# Editing a minibinder against a manganese transport transcriptional regulator

The target is a manganese transport transcriptional regulator from Euryarchaeota.

Target sequence: MDQNIYKLGQPKLFTDKMPKQDVEEYLEAILDIVNEKGLAKTTDIAQALGVSPSSVTEVIQRLNKNDLIFYEPYKGATLTEKGLKIANKIKRKHRLLEIFLGDYLKINSANIHKEACRMEHCISDEVTDALCKMMGGPSKCPCGKNIPKCDSDADCDICLRR

Starting binder sequence: MSEEIVRLKIHVYIKRDGKLEEFEFESRVKAREVKDHEKIFEAVKRRLRKELKKADKYTIHIFINGDLVAAESFKKQ

Backbone model:
Amino acid sequence: MDQNIYKLGQPKLFTDKMPKQDVEEYLEAILDIVNEKGLAKTTDIAQALGVSPSSVTEVIQRLNKNDLIFYEPYKGATLTEKGLKIANKIKRKHRLLEIFLGDYLKINSANIHKEACRMEHCISDEVTDALCKMMGGPSKCPCGKNIPKCDSDADCDICLRR
Amino acid sequence: MSEEIVRLKIHVYIKRDGKLEEFEFESRVKAREVKDHEKIFEAVKRRLRKELKKADKYTIHIFINGDLVAAESFKKQ
């Protein structure tokens, strides 16, 4: 069945929900900070994303409400299992896009990261997995960082070889 | 290959009655010994059973060579 605009008229997505891109960017930043130094303080997140600490606090409280992070006021945030899955999906998209843009599309190396950042929030898991297969299941991006495995890595022959 | 030695770090954050507790375990192990994250989570939960049973929420983190690779989280309903 179909999408009826009147039945879709409830504004649930506008209440306590955050845009998908904001969620993905915050969780990715938190993962990077956690890998570097443990709990991600609001000031660290603000600096990484170029936003105010008060904006970070608002987002962090909503991420915590949705069980995407483990948050302790004044100490910082880290990822739950749910949050880590989302962060890894975005890192996987980013790193596969860098290989695609660099090795296949021959984009100027100075622009690869920026273009991957523009695309990573917009491509589906289906497109991402297809890119991975087309490129032979790379395990590392051109920068030498690992590419996270797909969600079904227990069943994926390419990810199992890694 | 599987004989590669990796740095395993487990970090546990436990919130109980408004108080944060942290536990950390670190070891160097063969990469094949840490493929099954569920065995690691079960061992941690067994060792910290009393602390985790009373928790309002917790998260258990597995780091391999400094990278967070798996987490198990709980929040009391």
């Amino acid at each position: 069945m179909d999408q009826n605009i009147y039945k879709l008229g409830q504004p649930k997505l506008f209440t306590d929900k955050m845009p998908k891109q904001d969620v993905e960017e915050y969780l990715e930043a938190i993962l990077d900070i956690v890998n570097e130094k443990g709990l991600a303080k609001t000031t660290d997140i603000a600096q990484a994303l170029g936003v105010s600490p008060s904006s970070v606090t608002e987002v962090i409280q909503r991420l915590n409400k949705n069980d995407l992070i483990f948050y302790e006021p004044y100490k910082g945030a880290t990822l739950t299992e749910k949050g880590l899955k989302i962060a890894n999906k975005i890192k996987r998209k980013h790193r596969l896009l860098e290989i695609f843009l660099g090795d296949y599309l021959k984009i100027n190396s100075a622009n690869i990261h920026k273009e991957a950042c523009r695309m990573e929030h917009c491509i589906s898991d289906e497109v991402t997995d297809a890119l991975c297969k087309m490129m032979g299941g790379p395990s590392k991006c051109p920068c030498g960082k690992n590419i996270p495995k797909c969600d079904s890595d227990a069943d994926c022959d390419i990810c199992l070889r890694r | 290959m599987s004989e590669e030695i990796v740095r395993l770090k487990i970090h546990v954050y436990i919130k109980r009655d408004g108080k944060l507790e942290e536990f950390e375990f670190e070891s160097r192990v063969k990469a094949r010994e840490v493929k099954d994250h569920e065995k690691i989570f079960e061992a941690v939960k067994r060792r910290l059973r009393k602390e985790l049973k009373k928790a309002d929420k917790y998260t258990i983190h597995i780091f391999i060579n400094g990278d967070l690779v798996a987490a198990e989280s709980f929040k009391k309903q």

Every structure and binding effect described here is a computed prediction, not a measurement.

## Round 1: H61N

Binder H61, on strand 3, rests against target T78 and hydrogen-bonds to the backbone of target L79. With H61N, the modelled complex seems more tightly bound than the starting design, and this variant becomes the baseline.

N61 stays against target T78 and now hydrogen-bonds to it, suggesting that a compact amide suits the threonine better than a ring does. Salt bridges also appear from binder E22 to target K75 and from binder K57 to target E72, while contacts with target E81 are lost. The benefit may therefore come partly from a wider resettling of the interface.

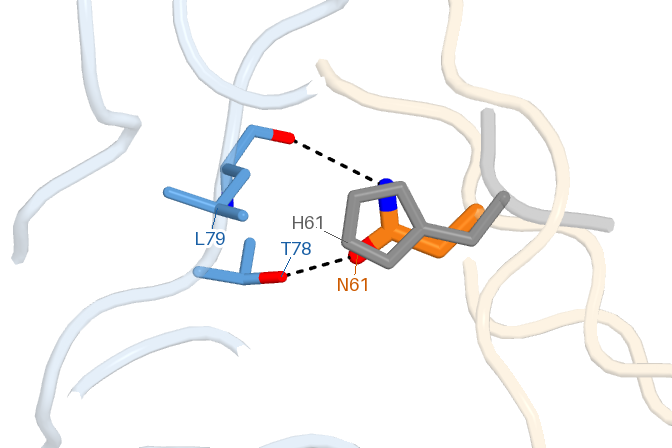
H61N beside target T78 and L79, with the old side chain in gray, the new one in orange and target residues in blue. In every panel, a dashed line is a polar contact in that particular model; the description keeps to bonds found in a majority of the models.

## Round 2: L68H

On strand 4, binder L68 nestles among target L31, V34, L79 and L84, and its backbone hydrogen-bonds to target N35. Relative to the baseline, L68H is predicted to make a far poorer binder, so the leucine stays.

H68 keeps the backbone bond and most of these neighbours, but loses target L79. The binder's E22 salt bridge and N61 hydrogen bond also disappear. A flat, polar ring is probably a poor match for a hydrophobic patch that fits leucine's branched shape.

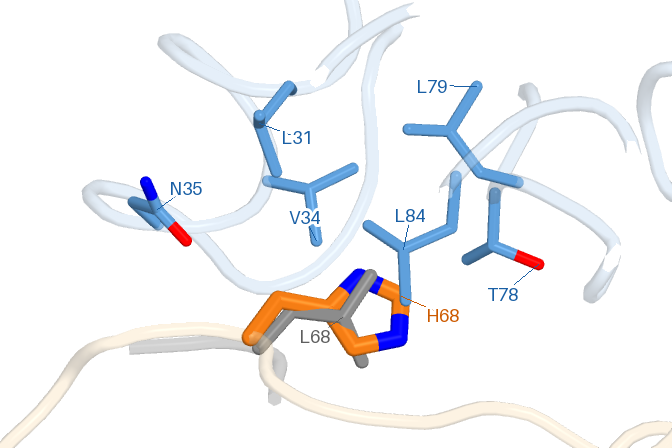
L68H among target L31, V34, N35, L79 and L84.

## Round 3: L20A

Binder L20, on strand 2, lies against target F70, E72 and K75. Compared with the baseline, L20A produces much looser predicted binding and is discarded.

The variant cannot be placed reliably on the target, so there are no new contacts to inspect. Alanine is presumably too short to cover the target's phenyl ring and the hydrocarbon stems of the charged side chains beside it.

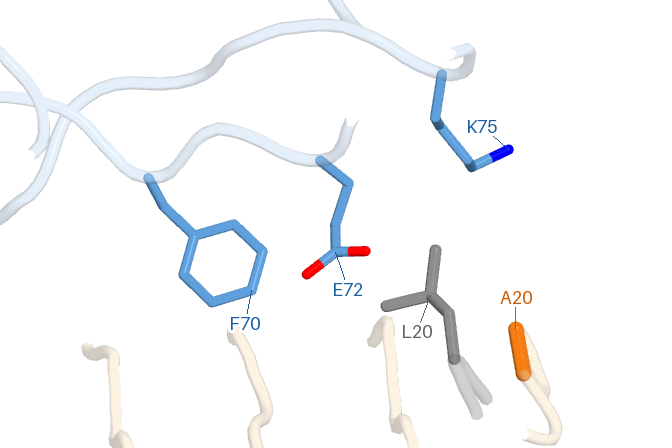
L20A with target F70, E72 and K75.

## Round 4: H11F

Binder H11, on strand 1, only grazes target G38. With H11F, the modelled complex seems more loosely bound, and the baseline stands.

F11 finds no lasting contact with the target. Elsewhere, binder K57 gives up its bonds to target E72 and the Y71 backbone, and hydrogen-bonds to target N64 instead. That exchange may account for the loss, although the contacts do not show how the edit brings it about.

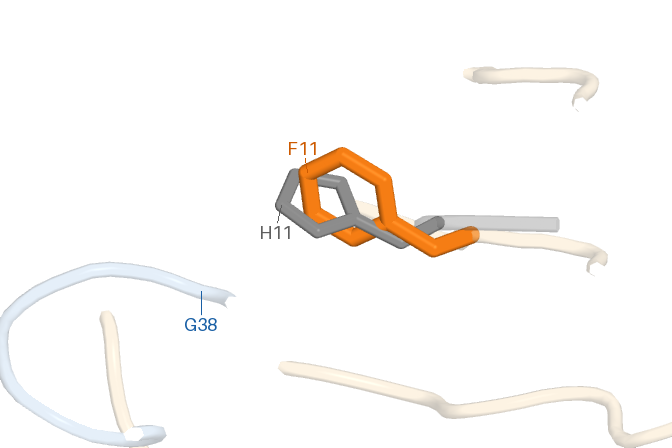
H11F near target G38.

## Round 5: E22Q

Binder E22, on strand 2, forms a salt bridge with target K75, and E22Q removes its charge while roughly keeping its shape. The edit is expected to make a much poorer binder than the baseline and is not kept.

Q22 merely brushes target L39. The bridge to target K75 is gone, as is the one between binder K57 and target E72. Because the two side chains are so similar in size, the missing charge is the likeliest cause.

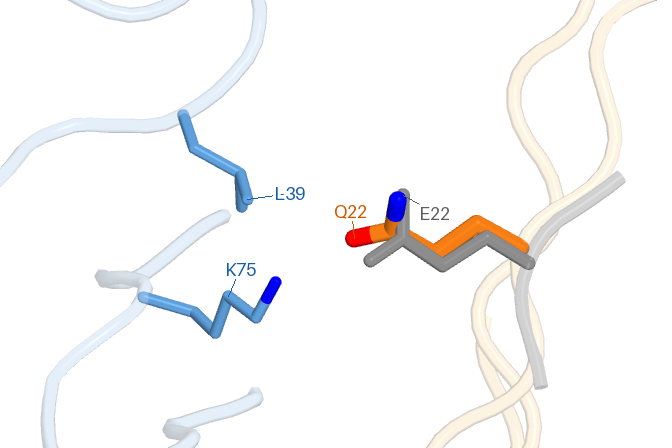
E22Q with target L39 and K75.

## Round 6: K15N

On strand 1, binder K15 lies along target E72 and forms a salt bridge with it. K15N produces looser computed binding than the baseline, so the lysine is retained.

N15 still touches target E72, but offers a neutral hydrogen bond in place of the charge pair. Binder L20 also slips off target F70. A long, positive side chain appears to serve this acidic spot better than a short amide.

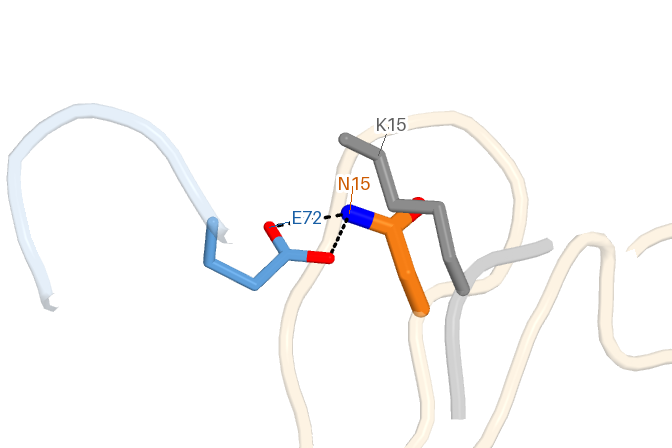
K15N beside target E72.

## Round 7: S73Q

Binder S73, on strand 4, sits against target T80. With S73Q, the predicted complex seems far more loosely bound, and the edit is dropped.

Q73 still meets target T80, while across the sheet binder L20 loses target F70. One reading is that there is little room here, so a side chain larger than serine nudges the sheet out of its preferred position.

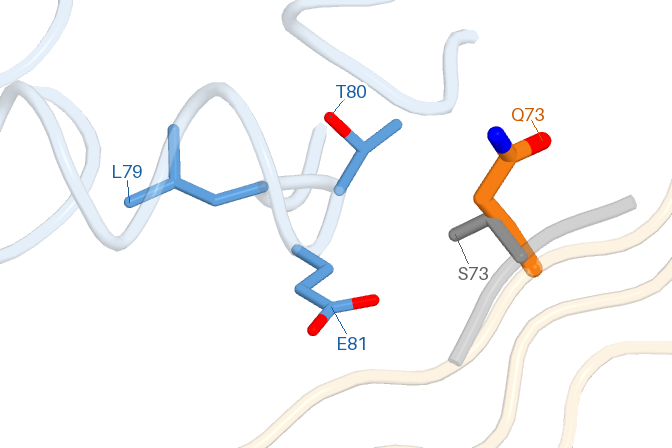
S73Q beside target L79, T80 and E81.

## Round 8: D67Y

The binder's D67, on strand 4, makes only glancing contact with target N35. Relative to the baseline, D67Y is predicted to make a far poorer binder, so the aspartate remains.

Y67 presses more fully against target N35, yet binder K57 loses its bonds to target Y71 and E72. The ring's bulk or the missing negative charge may be responsible. Either way, more contact at the edited residue need not improve the whole interface.

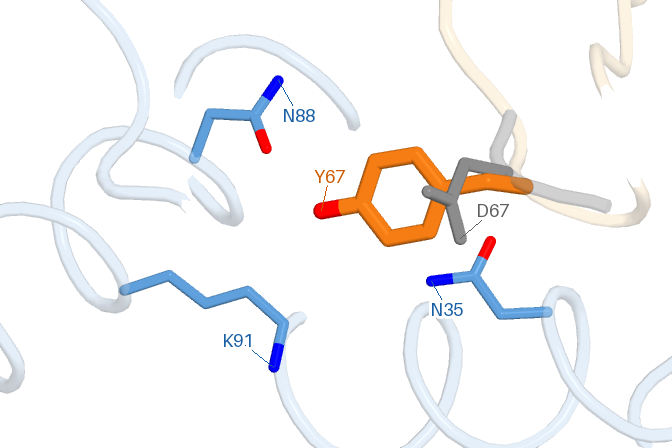
D67Y with target N35, N88 and K91.

## Round 9: Y58I

Binder Y58, on strand 3, just skims target F70. Set against the baseline, Y58I produces much looser predicted binding and is left behind.

I58 has no stable contact with the target, and neighbouring binder K57 again loses its bonds to target Y71 and E72. The tyrosine may matter mainly within the binder, supporting the strand that presents K57.

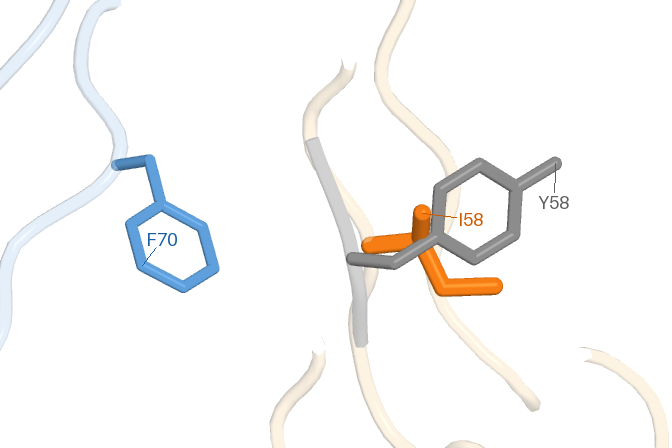
Y58I near target F70.

## Round 10: K15E

K15E reverses the charge of the binder lysine that pairs with target E72. With this edit, the modelled complex seems far more loosely bound, and the baseline is unchanged.

No dependable bound arrangement emerges. Repulsion between the two glutamates is a plausible cause, and it fits the order seen at this position: positive fares best, neutral worse and negative worst.

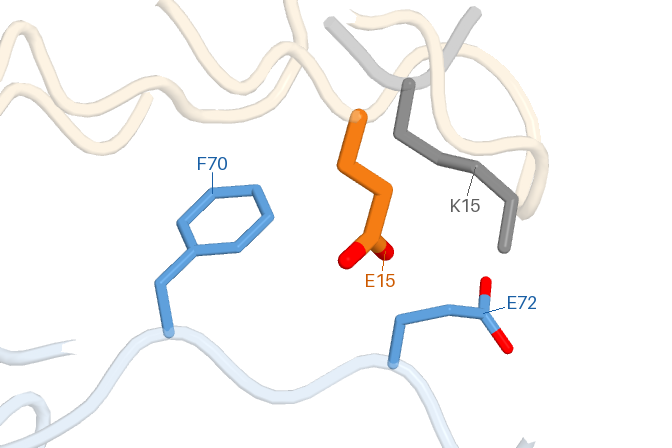
K15E with target F70 and E72.

## Round 11: V44S

Binder V44 lies in helix 2 and has no persistent contact with the target. V44S is predicted to make a better binder than the baseline, and it is carried forward alongside H61N.

S44 does not engage the target either, and no contacts change elsewhere, so the interface does not explain the gain. A smaller, polar residue might alter how the helix sits against the binder's own sheet, but that is conjecture.

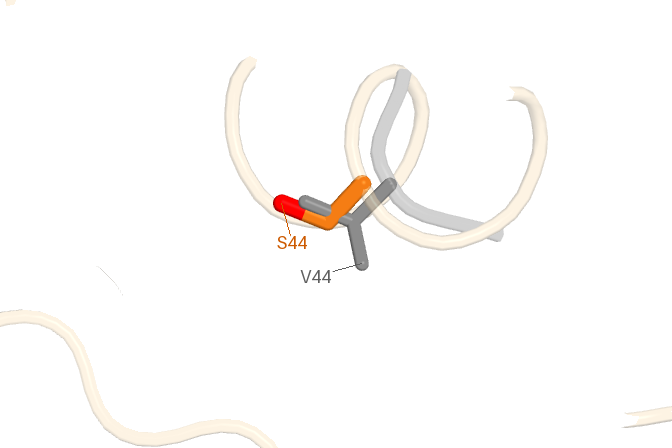
V44S in the binder, with no target residue close enough to be drawn.

## Round 12: D67E

Binder D67 lightly touches target N35, and D67E lengthens it by one methylene group. Compared with the baseline, the edit produces roughly equivalent predicted binding and is not adopted.

E67 grazes target N35 and N146, while binder N61 loses its packing against target T78. Taken with D67Y, this suggests that the position tolerates a little extra length in an acidic side chain more readily than a large, neutral ring.

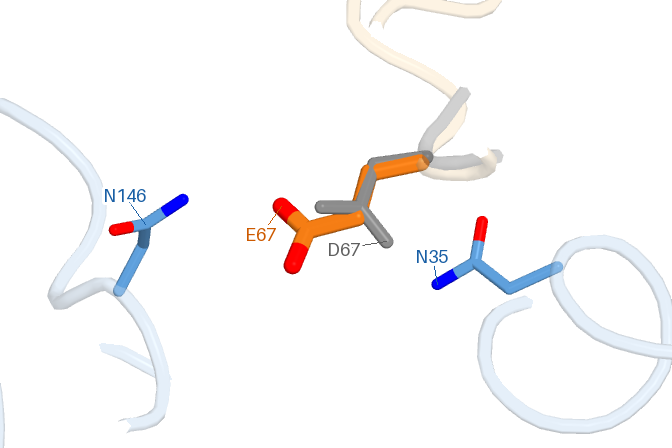
D67E near target N35 and N146.

## Round 13: S73V

S73V replaces the binder serine next to target T80 with a branched, nonpolar residue. With it, the computed complex seems much more loosely bound, so the serine stays.

V73 touches both target T80 and F70, but binder N61 no longer packs against target T78, nor binder L68 against target V34. Polar glutamine and nonpolar valine both fare badly here, which points to size as the likely shared problem, though both also remove serine's hydroxyl.

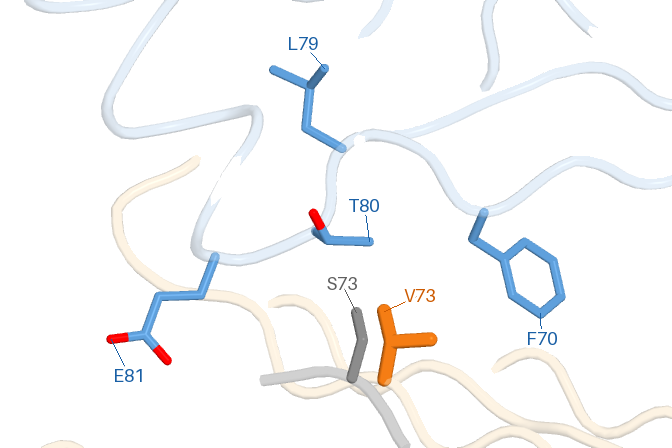
S73V with target F70, L79, T80 and E81.

## Round 14: L68W

Binder L68 occupies the patch formed by target L31, V34, L79 and L84. Relative to the baseline, L68W is expected to make a far poorer binder and is rejected.

The variant has no trustworthy placement on the target. Tryptophan is largely hydrophobic, but its rigid double ring is probably too big for the site. Together with L68H, this suggests that shape matters here as well as hydrophobicity.

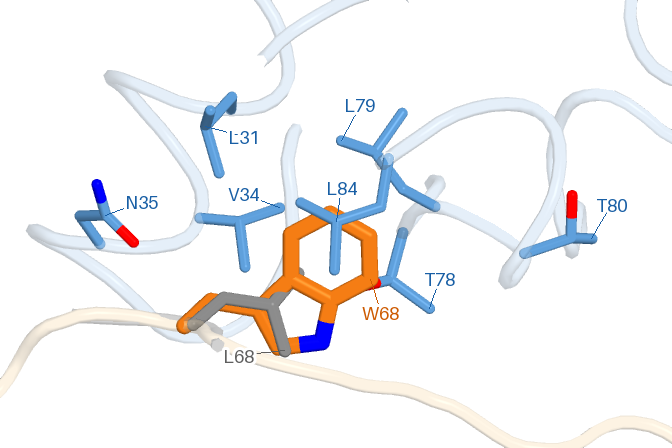
L68W laid onto the earlier design's pose, among target L31, V34, N35, L79 and L84.

## Round 15: T59A

Binder T59, on strand 3, leans on target F70. T59A produces tighter predicted binding than the baseline, and it is kept together with H61N and V44S.

A59 still meets target F70, although binder L68 loses target V34 and binder S73 loses target T80. No new contact accounts for the gain. A methyl group may simply sit more comfortably against the ring, without the cost of shielding a hydroxyl from water.

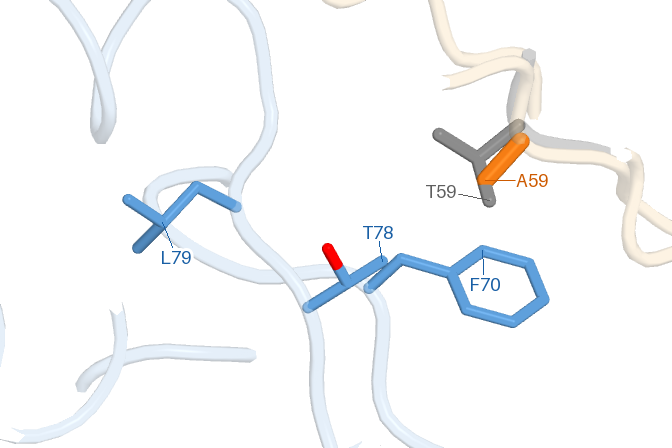
T59A with target F70, T78 and L79.

## Round 16: A71Y

Binder A71, on strand 4, is tucked against target T80. With A71Y, the modelled complex seems far more loosely bound, and the alanine is retained.

The variant's position on the target is too uncertain for its contacts to be read. The two proteins probably approach so closely here that a methyl group fits and a phenol ring does not.

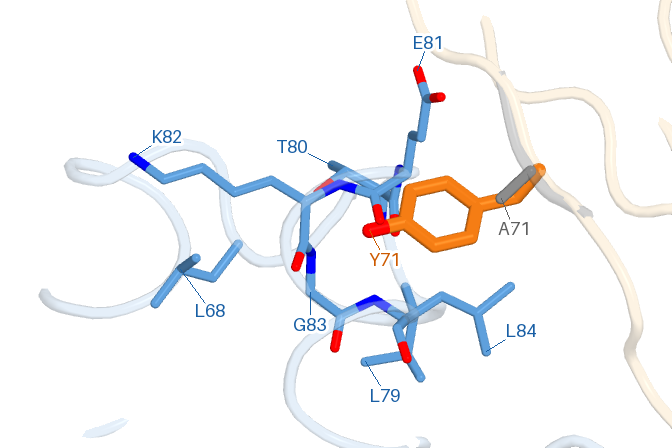
A71Y laid onto the earlier design's pose, near target L79, T80, E81 and L84.

## The final design and what the target favors

The best design is V44S+T59A+H61N. It is predicted to bind far better than the starting design, and its interface is modelled with confidence.

Final binder sequence: MSEEIVRLKIHVYIKRDGKLEEFEFESRVKAREVKDHEKIFEASKRRLRKELKKADKYAINIFINGDLVAAESFKKQ

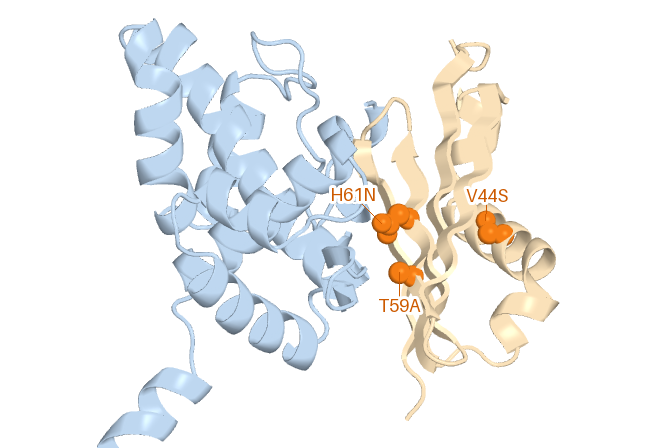
The whole final complex, with the target in pale blue, the binder in pale orange and the side chains of V44S+T59A+H61N as orange spheres.

The predictions favor a binder sheet that covers two hydrophobic areas of the target. Binder Y13, L20, K57 and A59 gather around target F70, with leucine's reach preferred at position 20 and alanine's small size at 59. In the other area, binder L68 meets target L31, L79 and L84 while its backbone bonds to target N35, and binder F63 covers target V34.

Around these areas, the models favor matched polar partners. Binder K15 and K57 supply positive charge to target E72, binder K75 pairs with target D67, and a compact asparagine at binder position 61 hydrogen-bonds to target T78. Either acidic residue suits binder position 67, whose aspartate ends up hydrogen-bonded to target N146. Glutamate is preferred over glutamine at binder position 22, although its salt bridge is not among the final design's main contacts. Binder H11, S44 and Y58 are also preferred over the alternatives tried, despite little or no direct contact.

The predictions argue against shortening binder L20, removing or reversing the charge of K15, placing aromatic rings at binder positions 67, 68 or 71, and enlarging S73. Where the binder passes target T80, they favor keeping its side chains small.